# Fitting a nanobody to the aromatic face of a DUF1905 protein

The target, a DUF1905 domain-containing protein from Actinomycetota, presents a chemically mixed site. Aromatic side chains on its strands and a neighbouring loop lie beside hydroxyl and charged groups, and a binder has to cover the rings without leaving buried polar groups unpaired. All structures and binding effects here come from a computer model, not from experiment.

Target: MDDYEFSAELWIWQARQEDGWTFLSVPDEVSEEIRAYAASRPPTGFGSVRVSVTIEDSTWQTSVFPGDSGRYALPIKKAVRRAQGIEAGDVATVRLRIIDS

Starting nanobody: QVQLVESGGGSVQAGGSLRLSCAASGSTSSVFAYGWFRQAPGKEREGVAALNVPLGLTYYADSVKGRFTVSLDNAKNTVYLQMNSLKPEDTALYYCAATRTFISGPGRPSGYSYWGQGTQVTVSA

Backbone model:
Amino acid sequence: MDDYEFSAELWIWQARQEDGWTFLSVPDEVSEEIRAYAASRPPTGFGSVRVSVTIEDSTWQTSVFPGDSGRYALPIKKAVRRAQGIEAGDVATVRLRIIDS
Amino acid sequence: QVQLVESGGGSVQAGGSLRLSCAASGSTSSVFAYGWFRQAPGKEREGVAALNVPLGLTYYADSVKGRFTVSLDNAKNTVYLQMNSLKPEDTALYYCAATRTFISGPGRPSGYSYWGQGTQVTVSA
Repeated sequence: MDDYEFSAELWIWQARQEDGWTFLSVPDEVSEEIRAYAASRPPTGFGSVRVSVTIEDSTWQTSVFPGDSGRYALPIKKAVRRAQGIEAGDVATVRLRIIDS
Repeated sequence: QVQLVESGGGSVQAGGSLRLSCAASGSTSSVFAYGWFRQAPGKEREGVAALNVPLGLTYYADSVKGRFTVSLDNAKNTVYLQMNSLKPEDTALYYCAATRTFISGPGRPSGYSYWGQGTQVTVSA
């Protein structure tokens, strides 16, 4: 229903592993909107919310997951990172829509 | 390839506790989530608990919330299921499972590609 647009930096979660997952933190204002939506819906497994995401000309569906400090974490799959030439440390402009099912 | 070996099952009286262990080996660095499932005779396999490795998020089935705790020791690549206040209806064969892909439905068996052989938990009245 609502489209959100914002810019944020990509980061790698690298706990104790050589390869990590690449995420982008959803800003506070947008995260509050997602949390309000999630609160109005039946709980999901990991507390995640399904979203459609666009970076430049790449659009895909994924989920955002509750993260630290109330910000949702958005995973950025490898195919998108390769297509857009982006990596951890880069800033991407994201358009995000919650998939209402 | 991820290989999973469960241990710690056994018999216990209602109200008791058990801790299950799941030792993971192989290509564990890319595991996104570990799950605990159980299957009683004549019933479908059901999700019990799960853990999202990158973010530390957990999932519990309603029937075990407040009684079971899932955790991961990254150094040992071992996933635990602490089961407290056990009930006869918790009797089942318990399986550890893992996936290397993002999933949003951690209680569904179809999201997991790697499975252990199972460990039996029997809770007597």

Numbering is sequential along each chain and follows no antibody scheme. Every edit is in the binder.

At the start, binder Ala33, Ala50, Asn52, Leu57, Tyr59 and Pro106 gather around the target's loop residue Phe46. Other side chains from all three CDRs cover target Trp13, Trp21, Phe23 and Phe65.

## CDR2 and the base of CDR3

The first candidate, P54K with T58V, is less likely to bind, by the model. In CDR2, Pro54 rests on target Trp13, Trp21 and Phe23, with a backbone hydrogen bond to Trp13, while Thr58 only grazes the Phe46 loop. The candidate has no reliable pose, but a flexible, charged lysine is plausibly a poor substitute for a compact ring among aromatics.

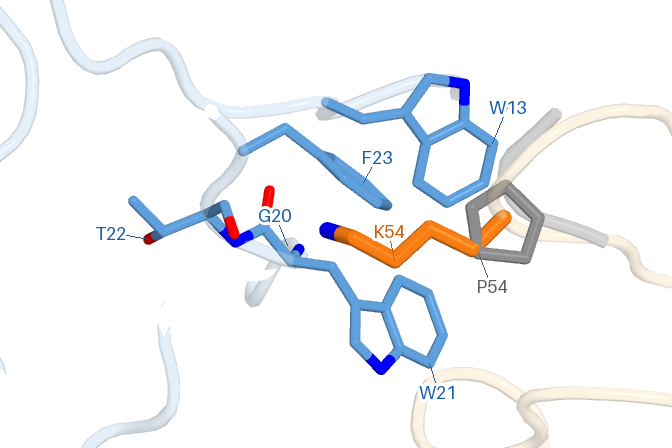
P54K laid onto the earlier design's pose near target Trp13, Trp21 and Phe23, with the old side chain gray, the new one orange and target residues blue. These views use one predicted model apiece and draw its polar contacts as dashes; the description keeps to bonds found in a majority of the models.

With N52Y and I103V, predicted binding is weaker. Asn52 lies against target Phe46, whereas Ile103 in CDR3 only brushes Phe46 and Phe65. Tyrosine may be too large for this spot, though the model cannot place the candidate with confidence.

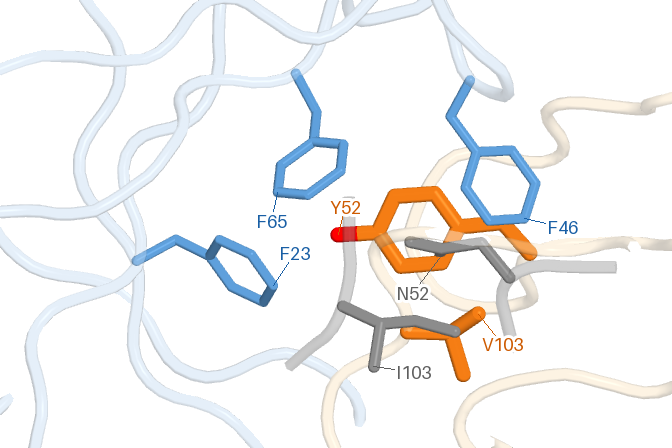
N52Y and I103V with target Phe23, Phe46 and Phe65.

R100N, alone in CDR3, is expected to enhance affinity. Neither arginine nor asparagine holds a steady contact with the target, so the contacts do not explain the gain. This becomes the working design.

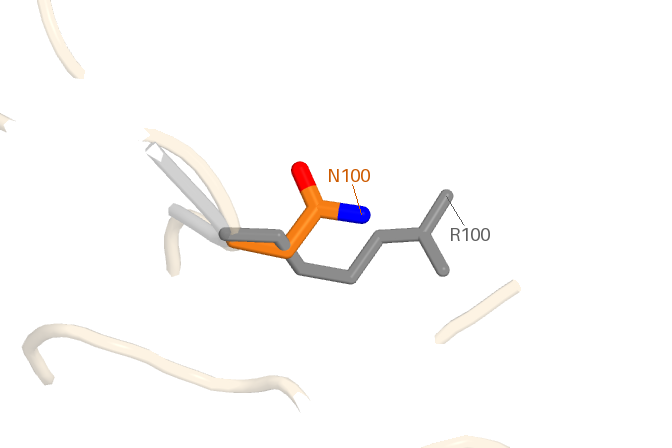
R100N, with no target residue close enough to be drawn.

## Around target Phe46

Pairing A33V with I103F gives much weaker predicted binding and no dependable pose. Ala33 in CDR1 touches target Phe46, and Ile103 sits at the fringe of the interface. Both edits add bulk, so crowding is possible at either position.

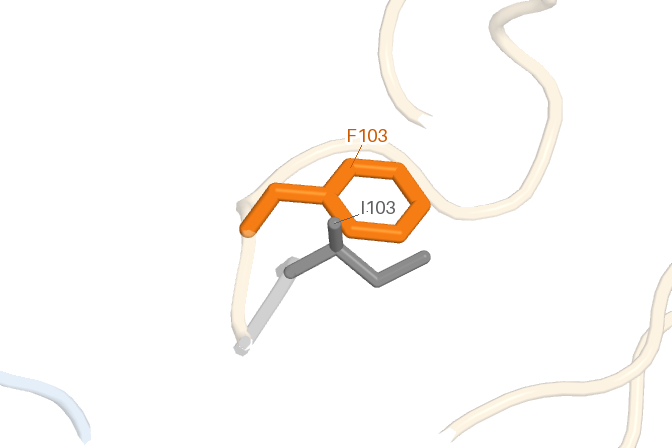
I103F laid onto the earlier design's pose, with no target residue near enough to show.

The candidate carrying F32I and Y59W is predicted to bind more weakly. Phe32 in CDR1 spans target Trp21 and Phe65, and Tyr59 in CDR2 covers Gly45 and Phe46. The new contacts are uncertain, but losing one flat ring and enlarging another could spoil the fit despite keeping it hydrophobic.

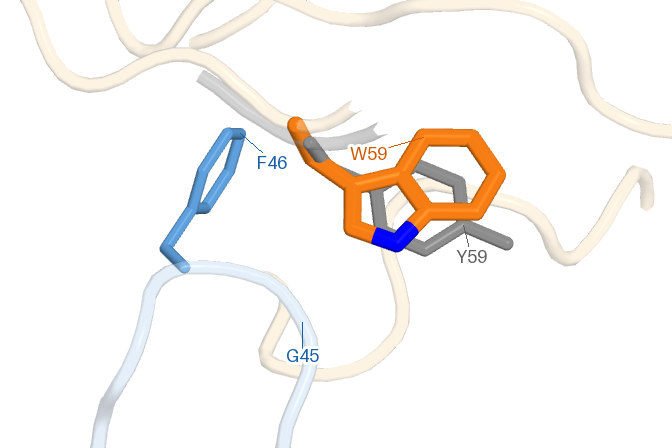
Y59W beside target Gly45 and Phe46.

P54N together with Y59D is expected to reduce affinity. Small polar groups replace the proline on target Trp13, Trp21 and Phe23 and the tyrosine over the Phe46 loop. No firm pose emerges, and a likely cost is stripping water from these groups against surfaces that offer them little in return.

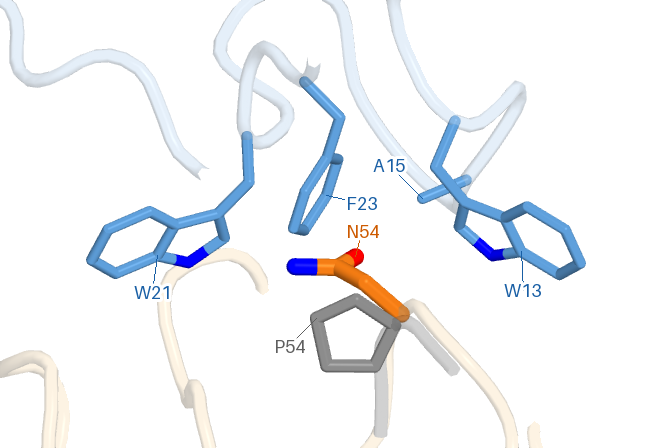
P54N with target Trp13, Ala15, Trp21 and Phe23.

A50I and N52P make the nanobody far less likely to bind, by the model. Both original CDR2 residues lie against target Phe46. Isoleucine needs more room and proline restricts the backbone, so either might distort that seat, although the resulting pose is too uncertain to tell.

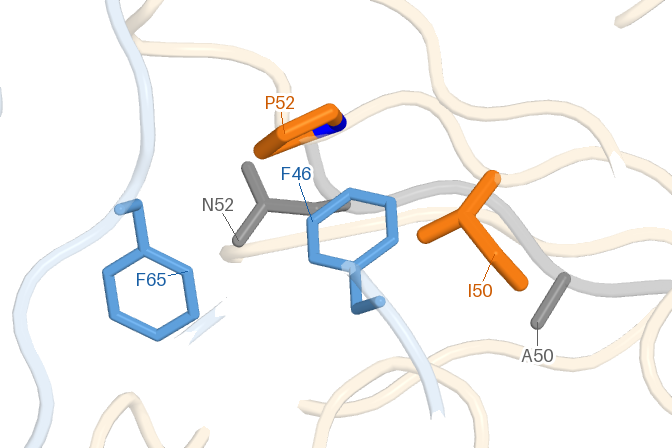
N52P and A50I near target Phe46 and Phe65.

For F32P with L57F, predicted binding is much weaker. The edits remove the binder ring between target Trp21 and Phe65 and enlarge Leu57, which fits against Phe46, Phe65 and Pro66. With no trustworthy pose, lost packing, a strained CDR1 and crowding all remain possible causes.

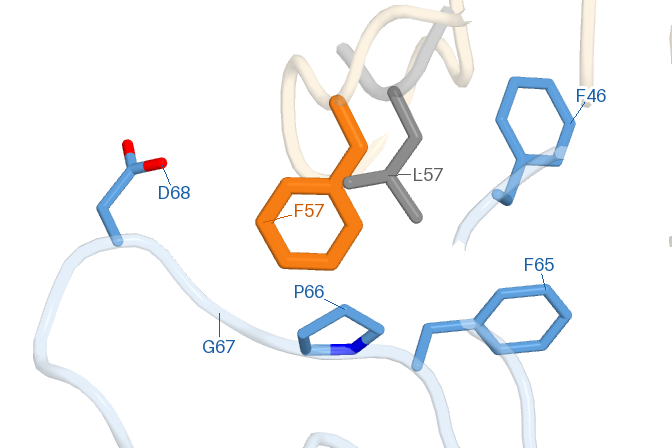
L57F with target Phe46, Phe65, Pro66, Gly67 and Asp68.

## CDR3 and the strand surface

The candidate combining N52S and S104D is predicted to bind much more tightly. Ser52 keeps the contact with target Phe46 using a smaller side chain. In CDR3, Ser104 only skims the target, but Asp104 hydrogen-bonds to target Ser48 and Ser63 and forms a salt bridge with Arg50.

A carboxylate suits this cluster of hydrogen-bond donors and probably contributes, though the edits are not tested apart. The gain comes despite Pro54 losing its backbone bond to target Trp13 and Leu55 losing contact with Ala73. Both edits enter the working design.

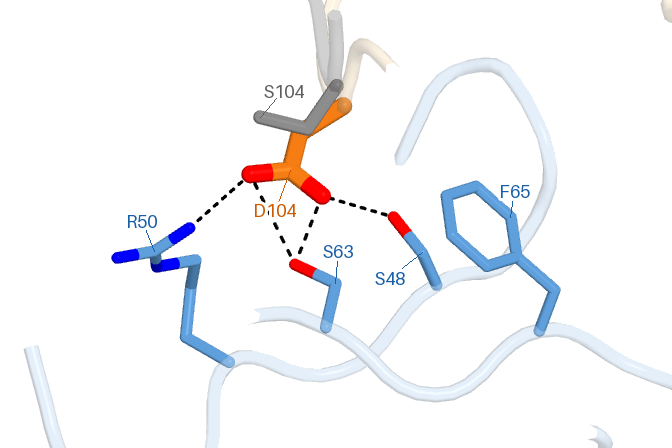
S104D with target Ser48, Arg50, Ser63 and Phe65.

L55V with D104A is expected to reduce affinity sharply, and the model finds no convincing pose. Valine has less reach than Leu55, the CDR2 residue resting on target Phe23 and Phe65. Alanine cannot make the bonds that Asp104 forms with target Ser48, Ser63 and Arg50. Either loss could matter.

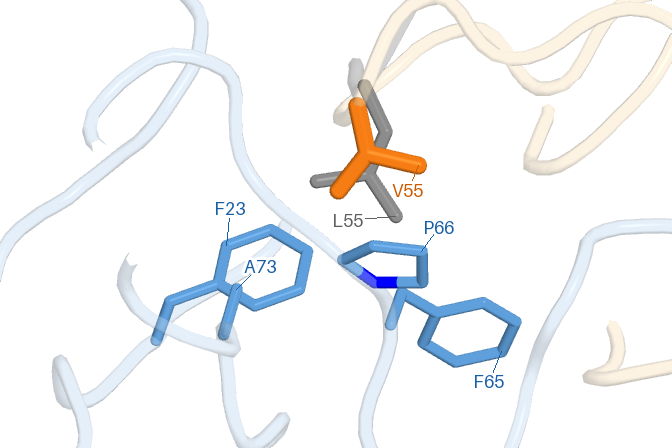
L55V near target Phe23, Phe65, Pro66 and Ala73.

Predicted binding is far weaker for L55G plus F102Y. Gly55 gives up target Phe23 and Phe65 and merely brushes Trp13 and Asp68. In CDR3, Phe102 lies on target Thr62, Phe65 and Pro75, while Tyr102 meets Trp21 and Pro75. Both positions thus leave Phe65, which may outweigh a new contact between binder Ser29 and target Arg16.

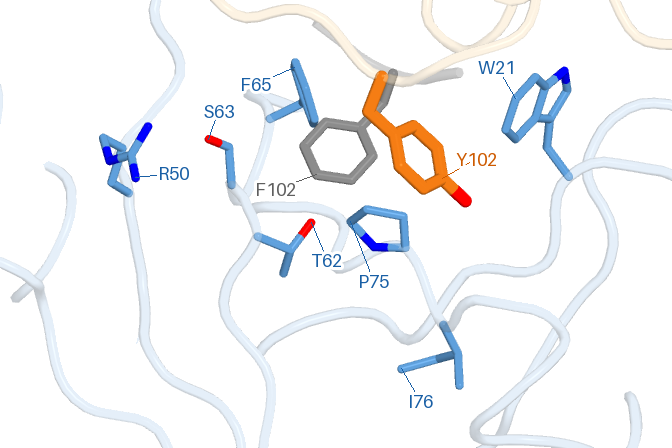
F102Y among target Trp21, Arg50, Thr62, Ser63, Phe65 and Pro75.

With N100D and F102I, the nanobody is more likely to bind, by the model. Position 100 only grazes target Trp21 before and after. Ile102 keeps target Phe65 and Pro75 and trades Thr62 for Trp21, suggesting that a branched aliphatic group fits well between these rings. An indirect effect of the new charge is also possible, and both edits are carried forward.

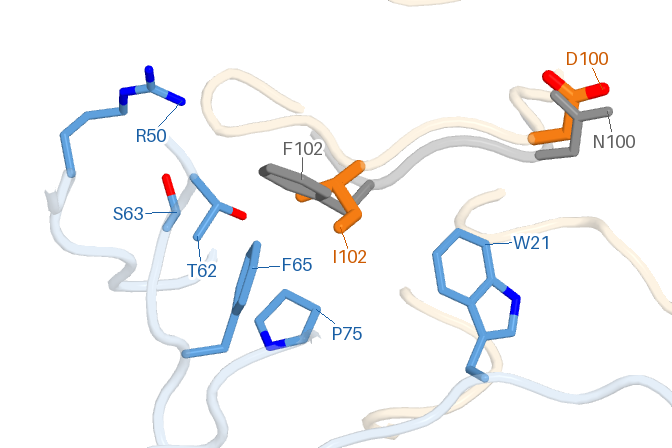
F102I and N100D with target Trp21, Thr62, Phe65 and Pro75.

## CDR1 and target Trp21

S30W and F32M yield a candidate predicted to bind more weakly. Where Ser30 hardly reaches target Trp21, Trp30 lies along Asp19, Gly20 and Trp21 and makes a backbone hydrogen bond to Trp21. Binder Leu55 also gains target Ala73, and Ile103 gains Phe46. Met32, however, keeps only Trp21 and loses Phe65, so added contacts may not compensate for removing a well-placed ring.

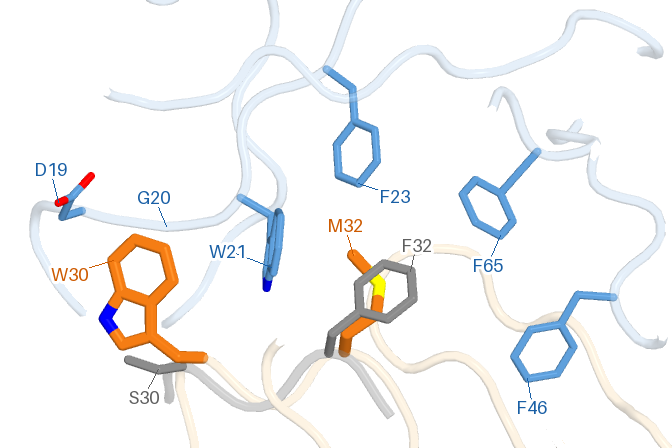
S30W and F32M with target Asp19, Gly20, Trp21 and Phe65.

## The polar patch and neighbouring loop positions

T58S with D104T is expected to reduce affinity. Position 58 stays in glancing contact with target Gly45 and Phe46. Thr104 leans on target Phe65 and gives up the bonds to Ser48, Ser63 and Arg50, which makes it the likelier cause.

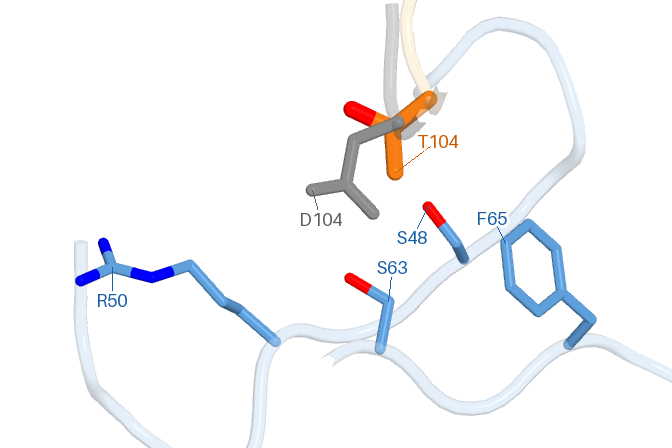
D104T beside target Ser48, Arg50, Ser63 and Phe65.

L51M with D104N leaves predicted binding about the same. In CDR2, Met51 is as marginal to target Phe46 as Leu51. Asn104 keeps the hydrogen bonds to target Ser48 and Ser63 without the salt bridge, suggesting that those bonds matter more than charge.

New contacts could also mask a cost, since binder Ser29 gains target Asp19, Phe32 gains Phe46, and Leu55 gains Ala73. The working design keeps Leu51 and Asp104.

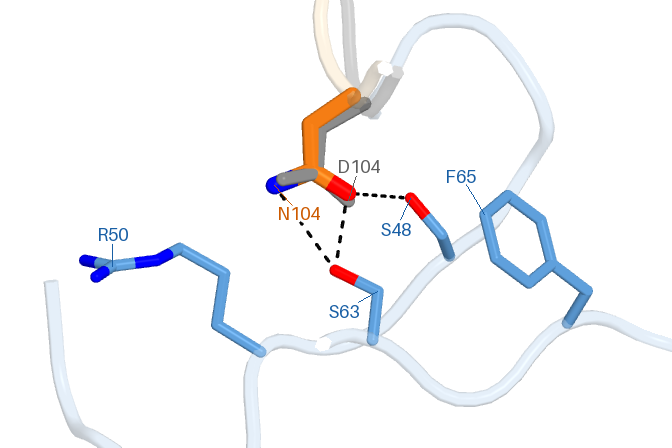
D104N with target Ser48, Arg50, Ser63 and Phe65.

For V53P with G105R, predicted binding is stronger. Pro53 in CDR2 rests on target Trp13 as valine does, and position 105 in CDR3 has no lasting target contact as either residue. Elsewhere, binder Ser30 gains a backbone hydrogen bond to target Trp21, and Phe32 reaches Phe46. Both edits restrict the backbone and may help settle the loops, and both are kept.

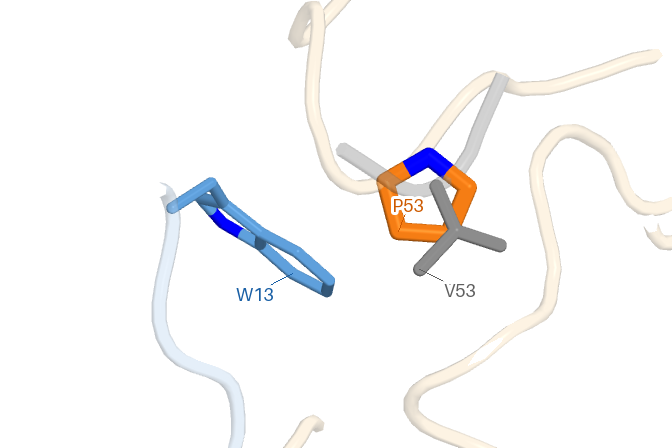
V53P against target Trp13.

## What this target wants from a binder

The best design carries N52S, V53P, R100D, F102I, S104D and G105R. It has a confidently modelled interface and is predicted to bind much more tightly than the starting nanobody.

Final nanobody: QVQLVESGGGSVQAGGSLRLSCAASGSTSSVFAYGWFRQAPGKEREGVAALSPPLGLTYYADSVKGRFTVSLDNAKNTVYLQMNSLKPEDTALYYCAATDTIIDRPGRPSGYSYWGQGTQVTVSA

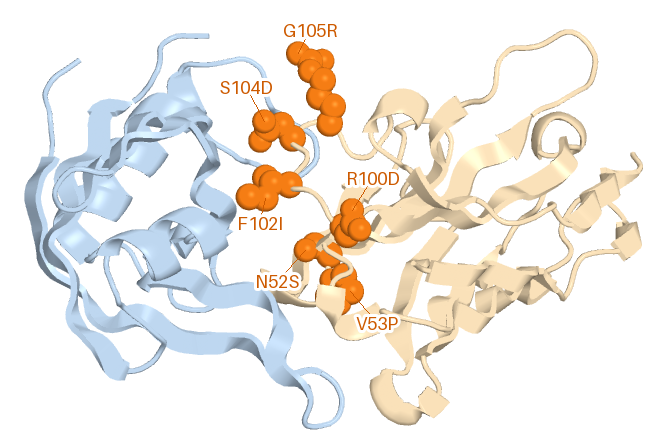
The whole final complex, with the target pale blue, the binder pale orange and side chains that differ from the start as orange spheres.

The predictions favor close hydrophobic cover of the target's rings. Around target Phe46, that means small residues at binder positions 33, 50 and 52, flanked by Leu57, Tyr59 and Pro106. Binder Pro53 and Pro54 cover target Trp13, while Phe32, Leu55 and Ile102 converge on target Phe65. The backbone of binder Ser30 and Val31 hydrogen-bonds to target Trp21.

At binder position 104, the predictions favor a side chain that hydrogen-bonds to target Ser48 and Ser63. Aspartate does so and also pairs with Arg50, while asparagine appears to serve about as well.

They disfavor extra bulk around target Phe46, polar replacements for binder Pro54, shortening Leu55, replacing Phe32, and alanine or threonine at 104. These cautions all rest on paired edits, so the share of any single position remains an inference.